Substitutions in a minibinder against a DUF2914 domain-containing protein

The target is a DUF2914 domain-containing protein from a Myxococcales bacterium.

Target sequence: MAQTEAPATAATAEVKAAKGVENREPVEEGTTFAAGTTVWCWSLLRNSEGAAKHVWKKDGKPVWTANHKIRSKRWTTYSRRKLSKPGSYSVDVLGADDAVLGSVSFTIE

Starting binder: MTLEEFEDAAADIMEDAQENKDFVDAGARILATARKGGVDVALSIARELVEENKSYLAQKYAENRKKLLRLVEAYAESLAQ

Folding the sequences together gives this model.
Amino acid sequence: MAQTEAPATAATAEVKAAKGVENREPVEEGTTFAAGTTVWCWSLLRNSEGAAKHVWKKDGKPVWTANHKIRSKRWTTYSRRKLSKPGSYSVDVLGADDAVLGSVSFTIE
Amino acid sequence: MTLEEFEDAAADIMEDAQENKDFVDAGARILATARKGGVDVALSIARELVEENKSYLAQKYAENRKKLLRLVEAYAESLAQ
């Protein structure tokens, strides 16, 4: 029963990859970055108070997890990594119970 | 100022300093306390935050701590009207 619920206040996440974050907004958003770039995963979570994670993946394999604690019904959080190896990357944003709320994919060249 | 407006403003202040886990955890306690009507306790927590000055992160985000204290003070004043 619980897995069939579509609550009016369902948890969501908007997720973007960028070269920076200023004033809680992504700066220089993109899907391809040069090797050696510090890439930021920016996310805006709604209705997802509690534990959250950014799970960074290279070629589909988790390589790093940033832990977050969401303090409000609307919360911006982010993590960042300097990525020197070319390849296919993604970041999943997990909410409570490790539900995937959103994702972003990008390439390092 | 409504509780919702207070919470949104507090979230902005905390988001700007979210690498400072101690500050964000104390901010969460302030929000939880304010939701229950414990404004004097929320003020006490915010004042202690401003007085802490031992770590690099406490000093780096000293202005955010002061902003949060001022916000809690404004909220408390709005409830007294």

All structures here are predictions, and every verdict on binding is computed from them rather than measured.

1. V24K. Binder V24, in helix 2, rests against target R71 and hydrogen-bonds to it through its backbone. The modelled interaction gets weaker, so the starting design remains the incumbent. The variant has no reliable placement from which to read contacts. A positive charge beside an arginine may be unwelcome in this particular background.

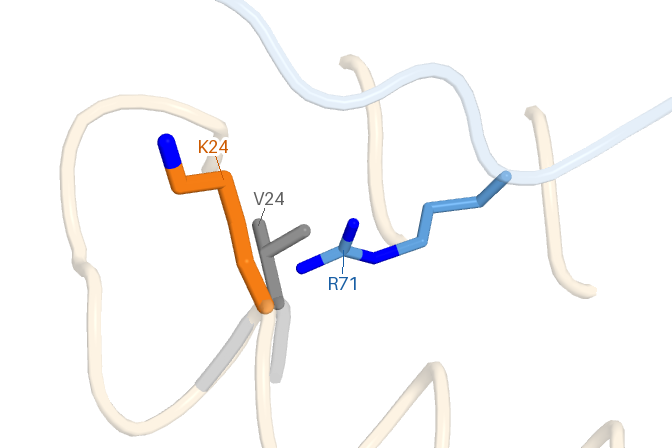
V24K overlaid on the earlier pose near target R71, with the old side chain gray, the new one orange and target residues blue. Throughout, dashed lines are the polar contacts of just the one model drawn; the text goes by what most predictions agree on, which may be fewer bonds.

2. D25N. Binder D25, in helix 2, forms a salt bridge with target R71. The modelled interaction is essentially unchanged, and the incumbent stays. N25 hydrogen-bonds to R71, while binder A28 loses touch with that arginine. A neutral polar group of the same size seems an adequate substitute for the charge.

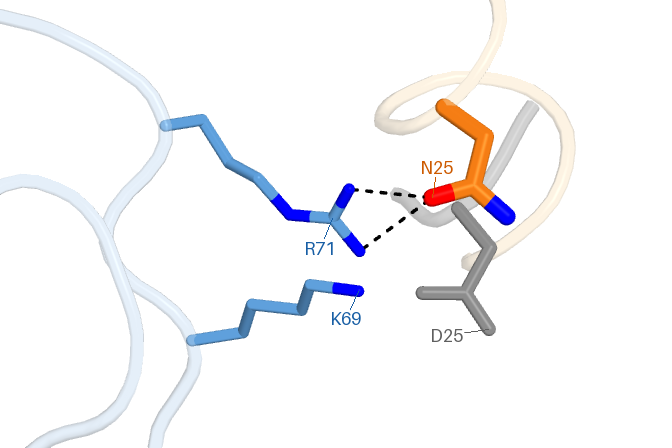
D25N with target K69 and R71.

3. E15F. Binder E15, in helix 1, makes salt bridges with target R24 and R74, touches W75 and T76, and hydrogen-bonds to T76 and Y78. The modelled interaction gets stronger, making this the new incumbent. F15 lies across target V21, R24, T76, T77 and Y78, and binder D8 and E19 gain salt bridges to target R74 and R80. The ring probably covers this strand surface better than glutamate can, while other acids attend to the arginines.

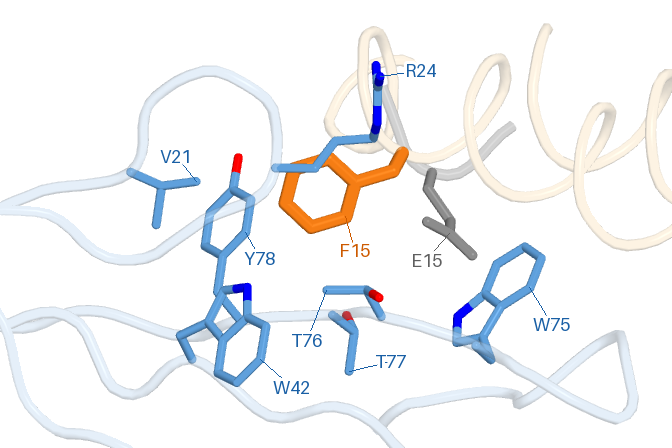
E15F among target V21, R24, W75, T76, T77 and Y78.

4. R35M. Binder R35, in helix 2, pairs with target E49 and hydrogen-bonds to the backbone of target R71. The result is a much stronger modelled interaction, and M35 is carried forward. The methionine has no lasting contact with the target. Binder E7 now touches target K73 and hydrogen-bonds to its backbone, though it also nears the like-charged E49, and binder D12 loses its salt bridge to target R24. Any benefit looks indirect, perhaps from helix 1 settling differently.

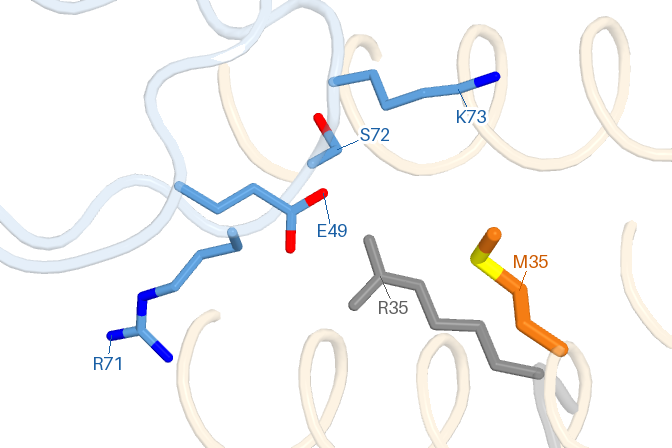
R35M with target E49, R71, S72 and K73.

5. Q18I. Binder Q18, in the loop after helix 1, hydrogen-bonds to target T77 and leans on Y78. The modelled interaction weakens sharply, and the substitution is dropped. No dependable pose emerges. Isoleucine cannot make the side-chain hydrogen bond, which may be something this incumbent relies on.

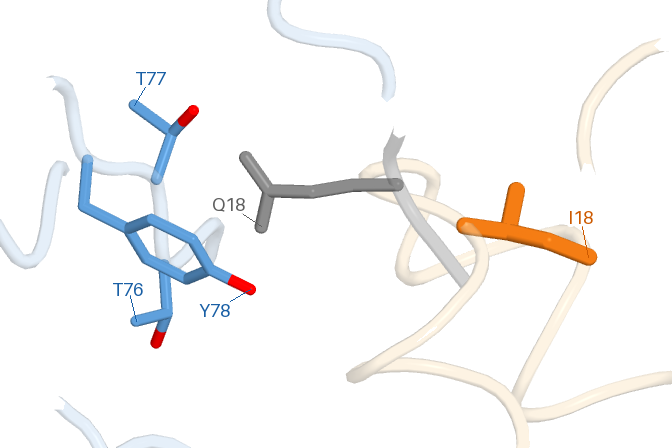
Q18I with target T76, T77 and Y78.

6. Q18I+K21E+M35R. Binder Q18 again starts out against target T77 and Y78, while binder K21 and M35, both in helix 2, have no consistent partner. This time the modelled interaction gets stronger, and the incumbent takes all three substitutions. I18 nestles against T77 and Y78, E21 forms a salt bridge with target R71, and R35 regains target E49. Binder E7 lets go of target S72 and K73. Since Q18I alone is so costly, the added charge pairs plausibly compensate, but their shares cannot be separated.

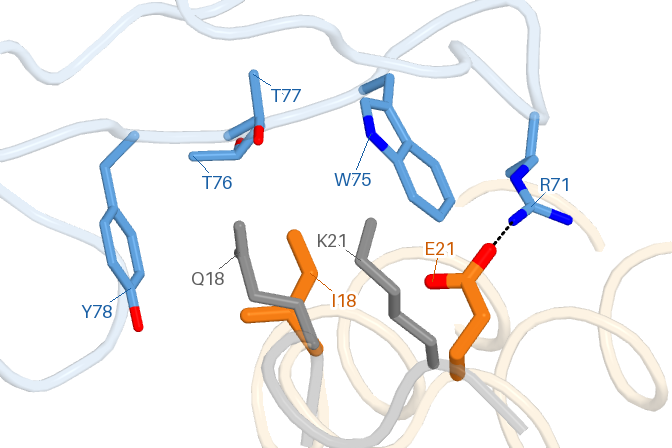
Q18I and K21E with target R71, W75, T77 and Y78.

7. D12T. Binder D12, in helix 1, makes a salt bridge with target R74 and sits against target R24, hydrogen-bonding to it through the backbone. A large drop in the modelled interaction leaves the incumbent in place. T12 still touches and hydrogen-bonds to R24 but has no bridge to R74. Binder D8 shifts toward R24, and binder D16 loses its bridge there. An acid at position 12 seems to organize the pairing with both arginines.

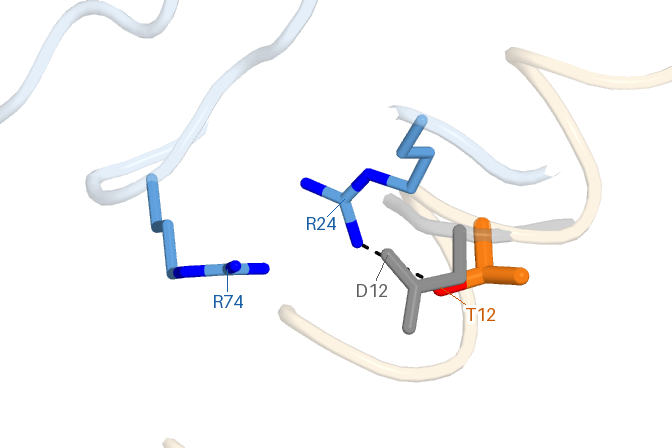
D12T with target R24 and R74.

8. A11V+L31K+R35L. Binder A11, in helix 1, lies against target W75. In helix 2, L31 grazes target R71 and S72, and R35 pairs with target E49. The modelled interaction becomes far weaker, and none of these is kept. The prediction finds no convincing pose. Valine could crowd the tryptophan, or lysine could repel R71, but neither is tested alone. Losing R35 need not be the cause, given variant 4.

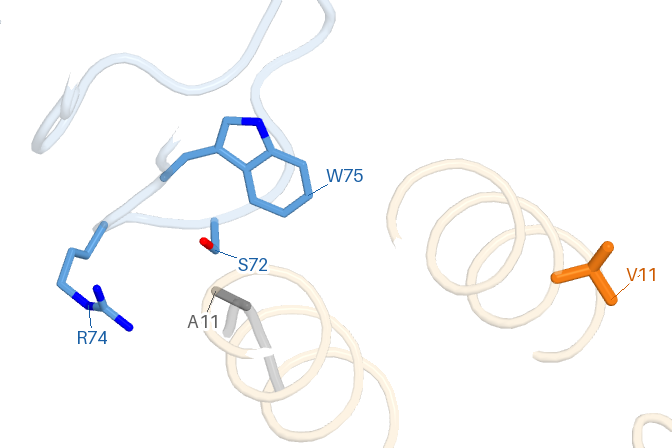
A11V overlaid on the earlier pose, with target S72, R74 and W75.

9. D25Y. Binder D25 still holds its salt bridge to target R71. With tyrosine there, the modelled interaction is much weaker, so D25 stays. Y25 only brushes the arginine. Taken with D25N, this suggests that the position needs a compact polar partner for R71, which a bulky ring fails to supply.

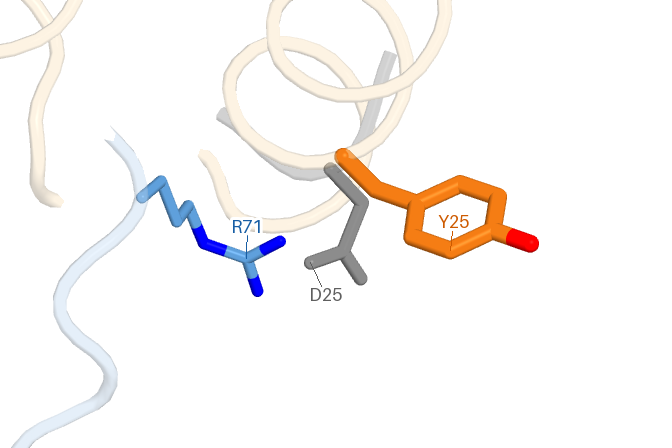
D25Y with target R71.

10. V24K+D40S+L57K. Binder V24 now touches target R71 and W75, while D40 in helix 3 and L57 in helix 4 make no sustained target contact. The modelled interaction strengthens, and this variant becomes the incumbent. K24 lies along R71 and W75 despite sharing the arginine's charge. S40 and K57 remain off the interface, and binder E19 loses a hydrogen bond to target Y78. Binder E21, absent in variant 1, may now offset the lysine's charge. The gain could equally come from the other two substitutions acting on the binder's fold.

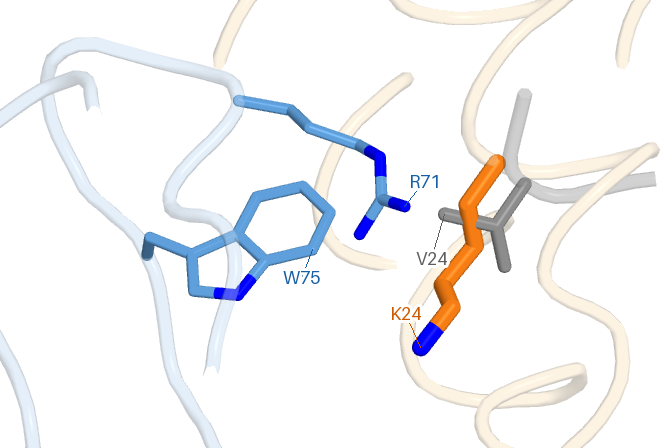
V24K with target R71 and W75.

11. F15L+I18F+R35K. Binder F15 spans target V21, R24 and T76 through Y78, I18 touches target Y78, and R35 pairs with target E49. Together the substitutions make the modelled interaction far weaker, and they are discarded. L15 reaches target R24, W75 and T76 but misses V21, T77 and Y78. F18 keeps Y78, while K35 gives up E49 and ends up near the positive target K73. Both reduced coverage and repulsion could contribute.

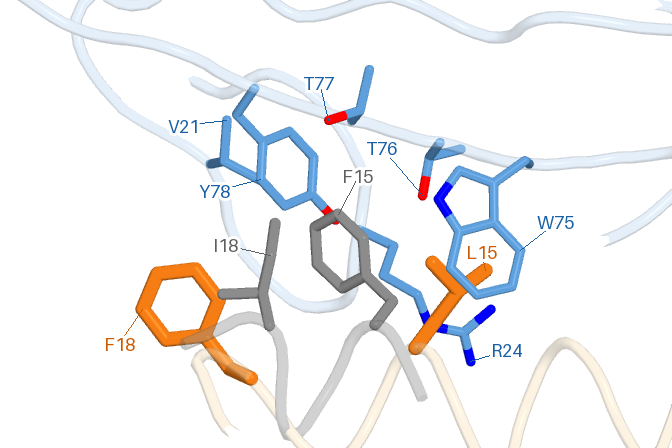
F15L and I18F with target V21, R24, W75, T76, T77 and Y78.

12. D25N. Binder D25 bridges to target R71, which by now also has binder E21 and K24 beside it. The modelled interaction holds about level, and the incumbent keeps D25. As in variant 2, asparagine replaces the salt bridge with a hydrogen bond. In both backgrounds, a well-placed polar contact appears to be enough.

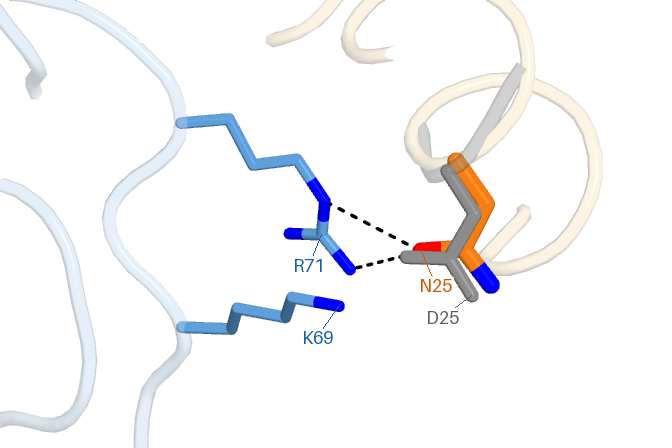
D25N alongside target K69 and R71.

13. E7G. Binder E7, in helix 1, sits near target E49, another acid. The modelled interaction falls off steeply, and the incumbent stands. The variant cannot be placed on the target with any certainty. Glycine removes the apparent repulsion, but it also tends to destabilize helices, and the glutamate may have a role that its contacts do not reveal.

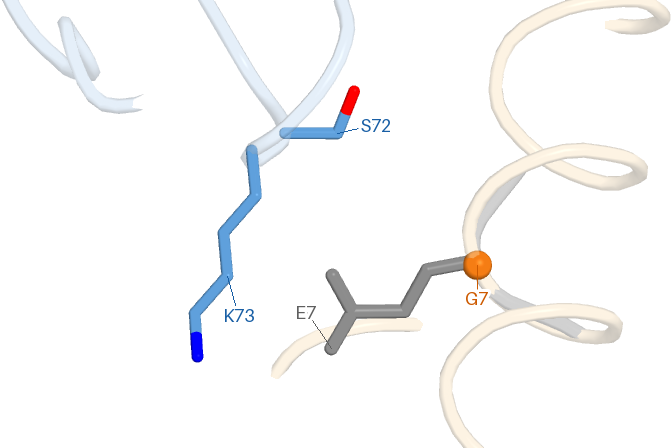
E7G overlaid on the earlier pose, with target S72 and K73.

14. E7R. This reverses the charge of binder E7, the residue close to target E49. Again the modelled interaction is far weaker, so E7 is retained. There is no trustworthy pose in which to look for a new salt bridge. Arginine suits helices, so flexibility cannot be the whole story at this position. The surrounding target surface, including R71, K73 and R74, is positive and may favor an acid despite E49.

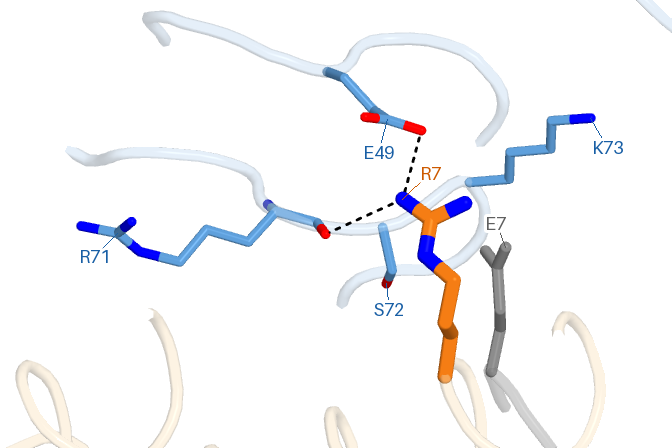
E7R with target E49, R71, S72 and K73.

15. F15L. Binder F15, which covers target V21, R24, T76, T77 and Y78, is now replaced on its own. The modelled interaction weakens greatly, and phenylalanine stays. L15 touches only R24, W75 and T76, and binder A11 comes away from target W75. This substitution alone gives a loss of the kind seen in variant 11. Being hydrophobic is apparently insufficient without the ring's reach and flat face.

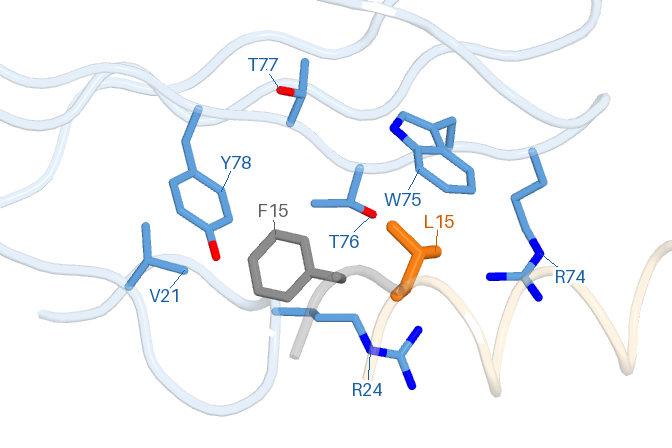
F15L among target V21, R24, W75, T76, T77 and Y78.

16. D12W+D16Y+D25Y. These binder aspartates make salt bridges with target R74, R24 and R71, respectively, and D12 also rests against R24. The modelled interaction comes out much weaker, and the incumbent is unchanged. No credible pose is found. Aromatic rings can stack with arginines, but here they seem poor replacements for small acids. D25Y is already costly alone in variant 9, so the effects of the other two are unclear.

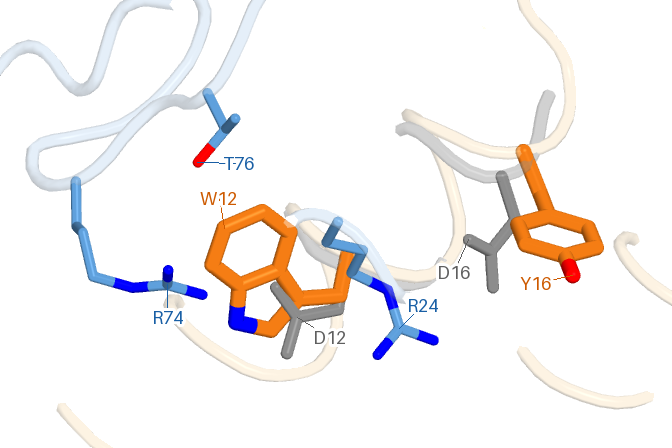
D12W and D16Y overlaid on the earlier pose, with target R24, R74 and T76.

17. E7H. Binder E7, neighbor to target E49, is exchanged for a mostly neutral ring. The modelled interaction gets weaker, though less drastically than with glycine or arginine, and the substitution is not kept. H7 makes only glancing contact with target S72. All three replacements remove the negative charge, which fits a broad attraction to the basic surface, although the direct contacts do not establish this.

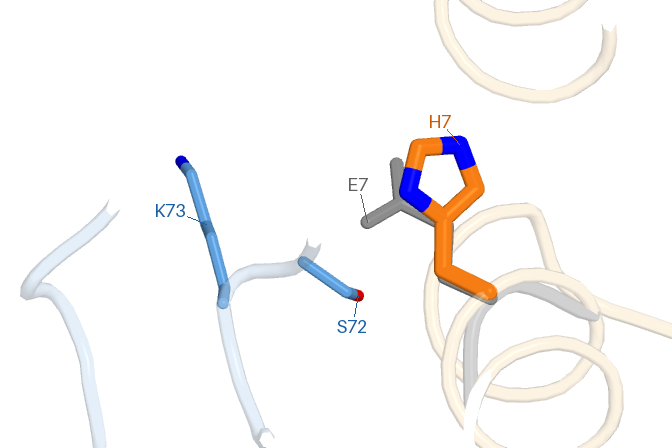
E7H with target S72 and K73.

18. M14H. Binder M14, in helix 1, lies against target W75. Histidine leaves the modelled interaction far weaker, and the incumbent keeps its methionine. H14 still touches W75, but binder E21 and K24 both lose target R71. New contacts, including binder F15 with target W42, evidently do not compensate. Flexible, nonpolar methionine probably fits beside the tryptophan in a way that also lets helix 2 stay close to R71.

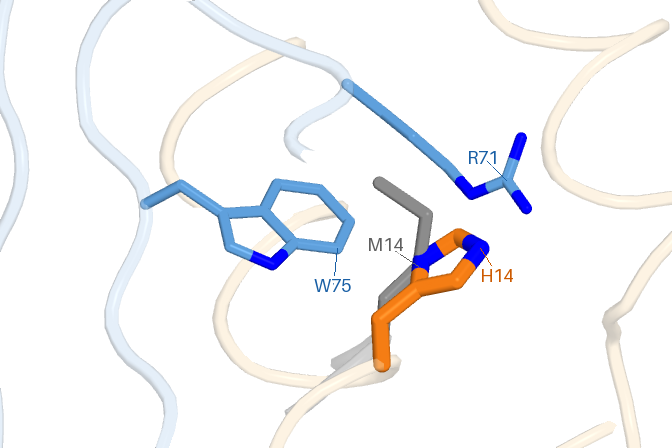
M14H with target R71 and W75.

The best design overall is variant 10, which differs from the start by E15F+Q18I+K21E+V24K+D40S+L57K, with R35 restored along the way. Its modelled interaction is far stronger than the starting design's, and its interface is predicted with confidence.

Final binder: MTLEEFEDAAADIMFDAIENEDFKDAGARILATARKGGVSVALSIARELVEENKSYKAQKYAENRKKLLRLVEAYAESLAQ

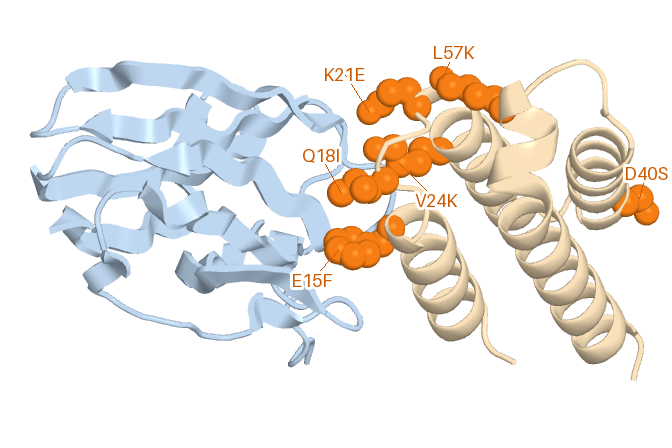
The final complex, with the target pale blue, the binder pale orange and side chains that differ from the start as orange spheres.

The predictions favor a binder that covers the target's strand surface with nonpolar side chains and meets the surrounding arginines with acids. Binder position 15 does best with phenylalanine, reaching from target V21 to Y78, and leucine falls well short. Target W75 is served by flexible M14 and small A11, though the evidence for alanine comes only from a combined variant.

On the charged side, the predictions favor aspartate at binder position 12, backed by D8 and D16, facing target R24 and R74. Target R71 takes binder E21 and a compact polar residue at 25, either aspartate or asparagine. Glutamate is preferred at binder position 7, even with target E49 nearby.

Other choices depend on context. Binder I18 and K24 each weaken the modelled interaction when introduced alone, yet both belong to favorable combinations. Binder R35 pairs with target E49, but an earlier background does much better with methionine there. The predictions argue against bulky rings in place of the interface aspartates, histidine at 14, and removing an acid merely because one of its neighbors shares its charge.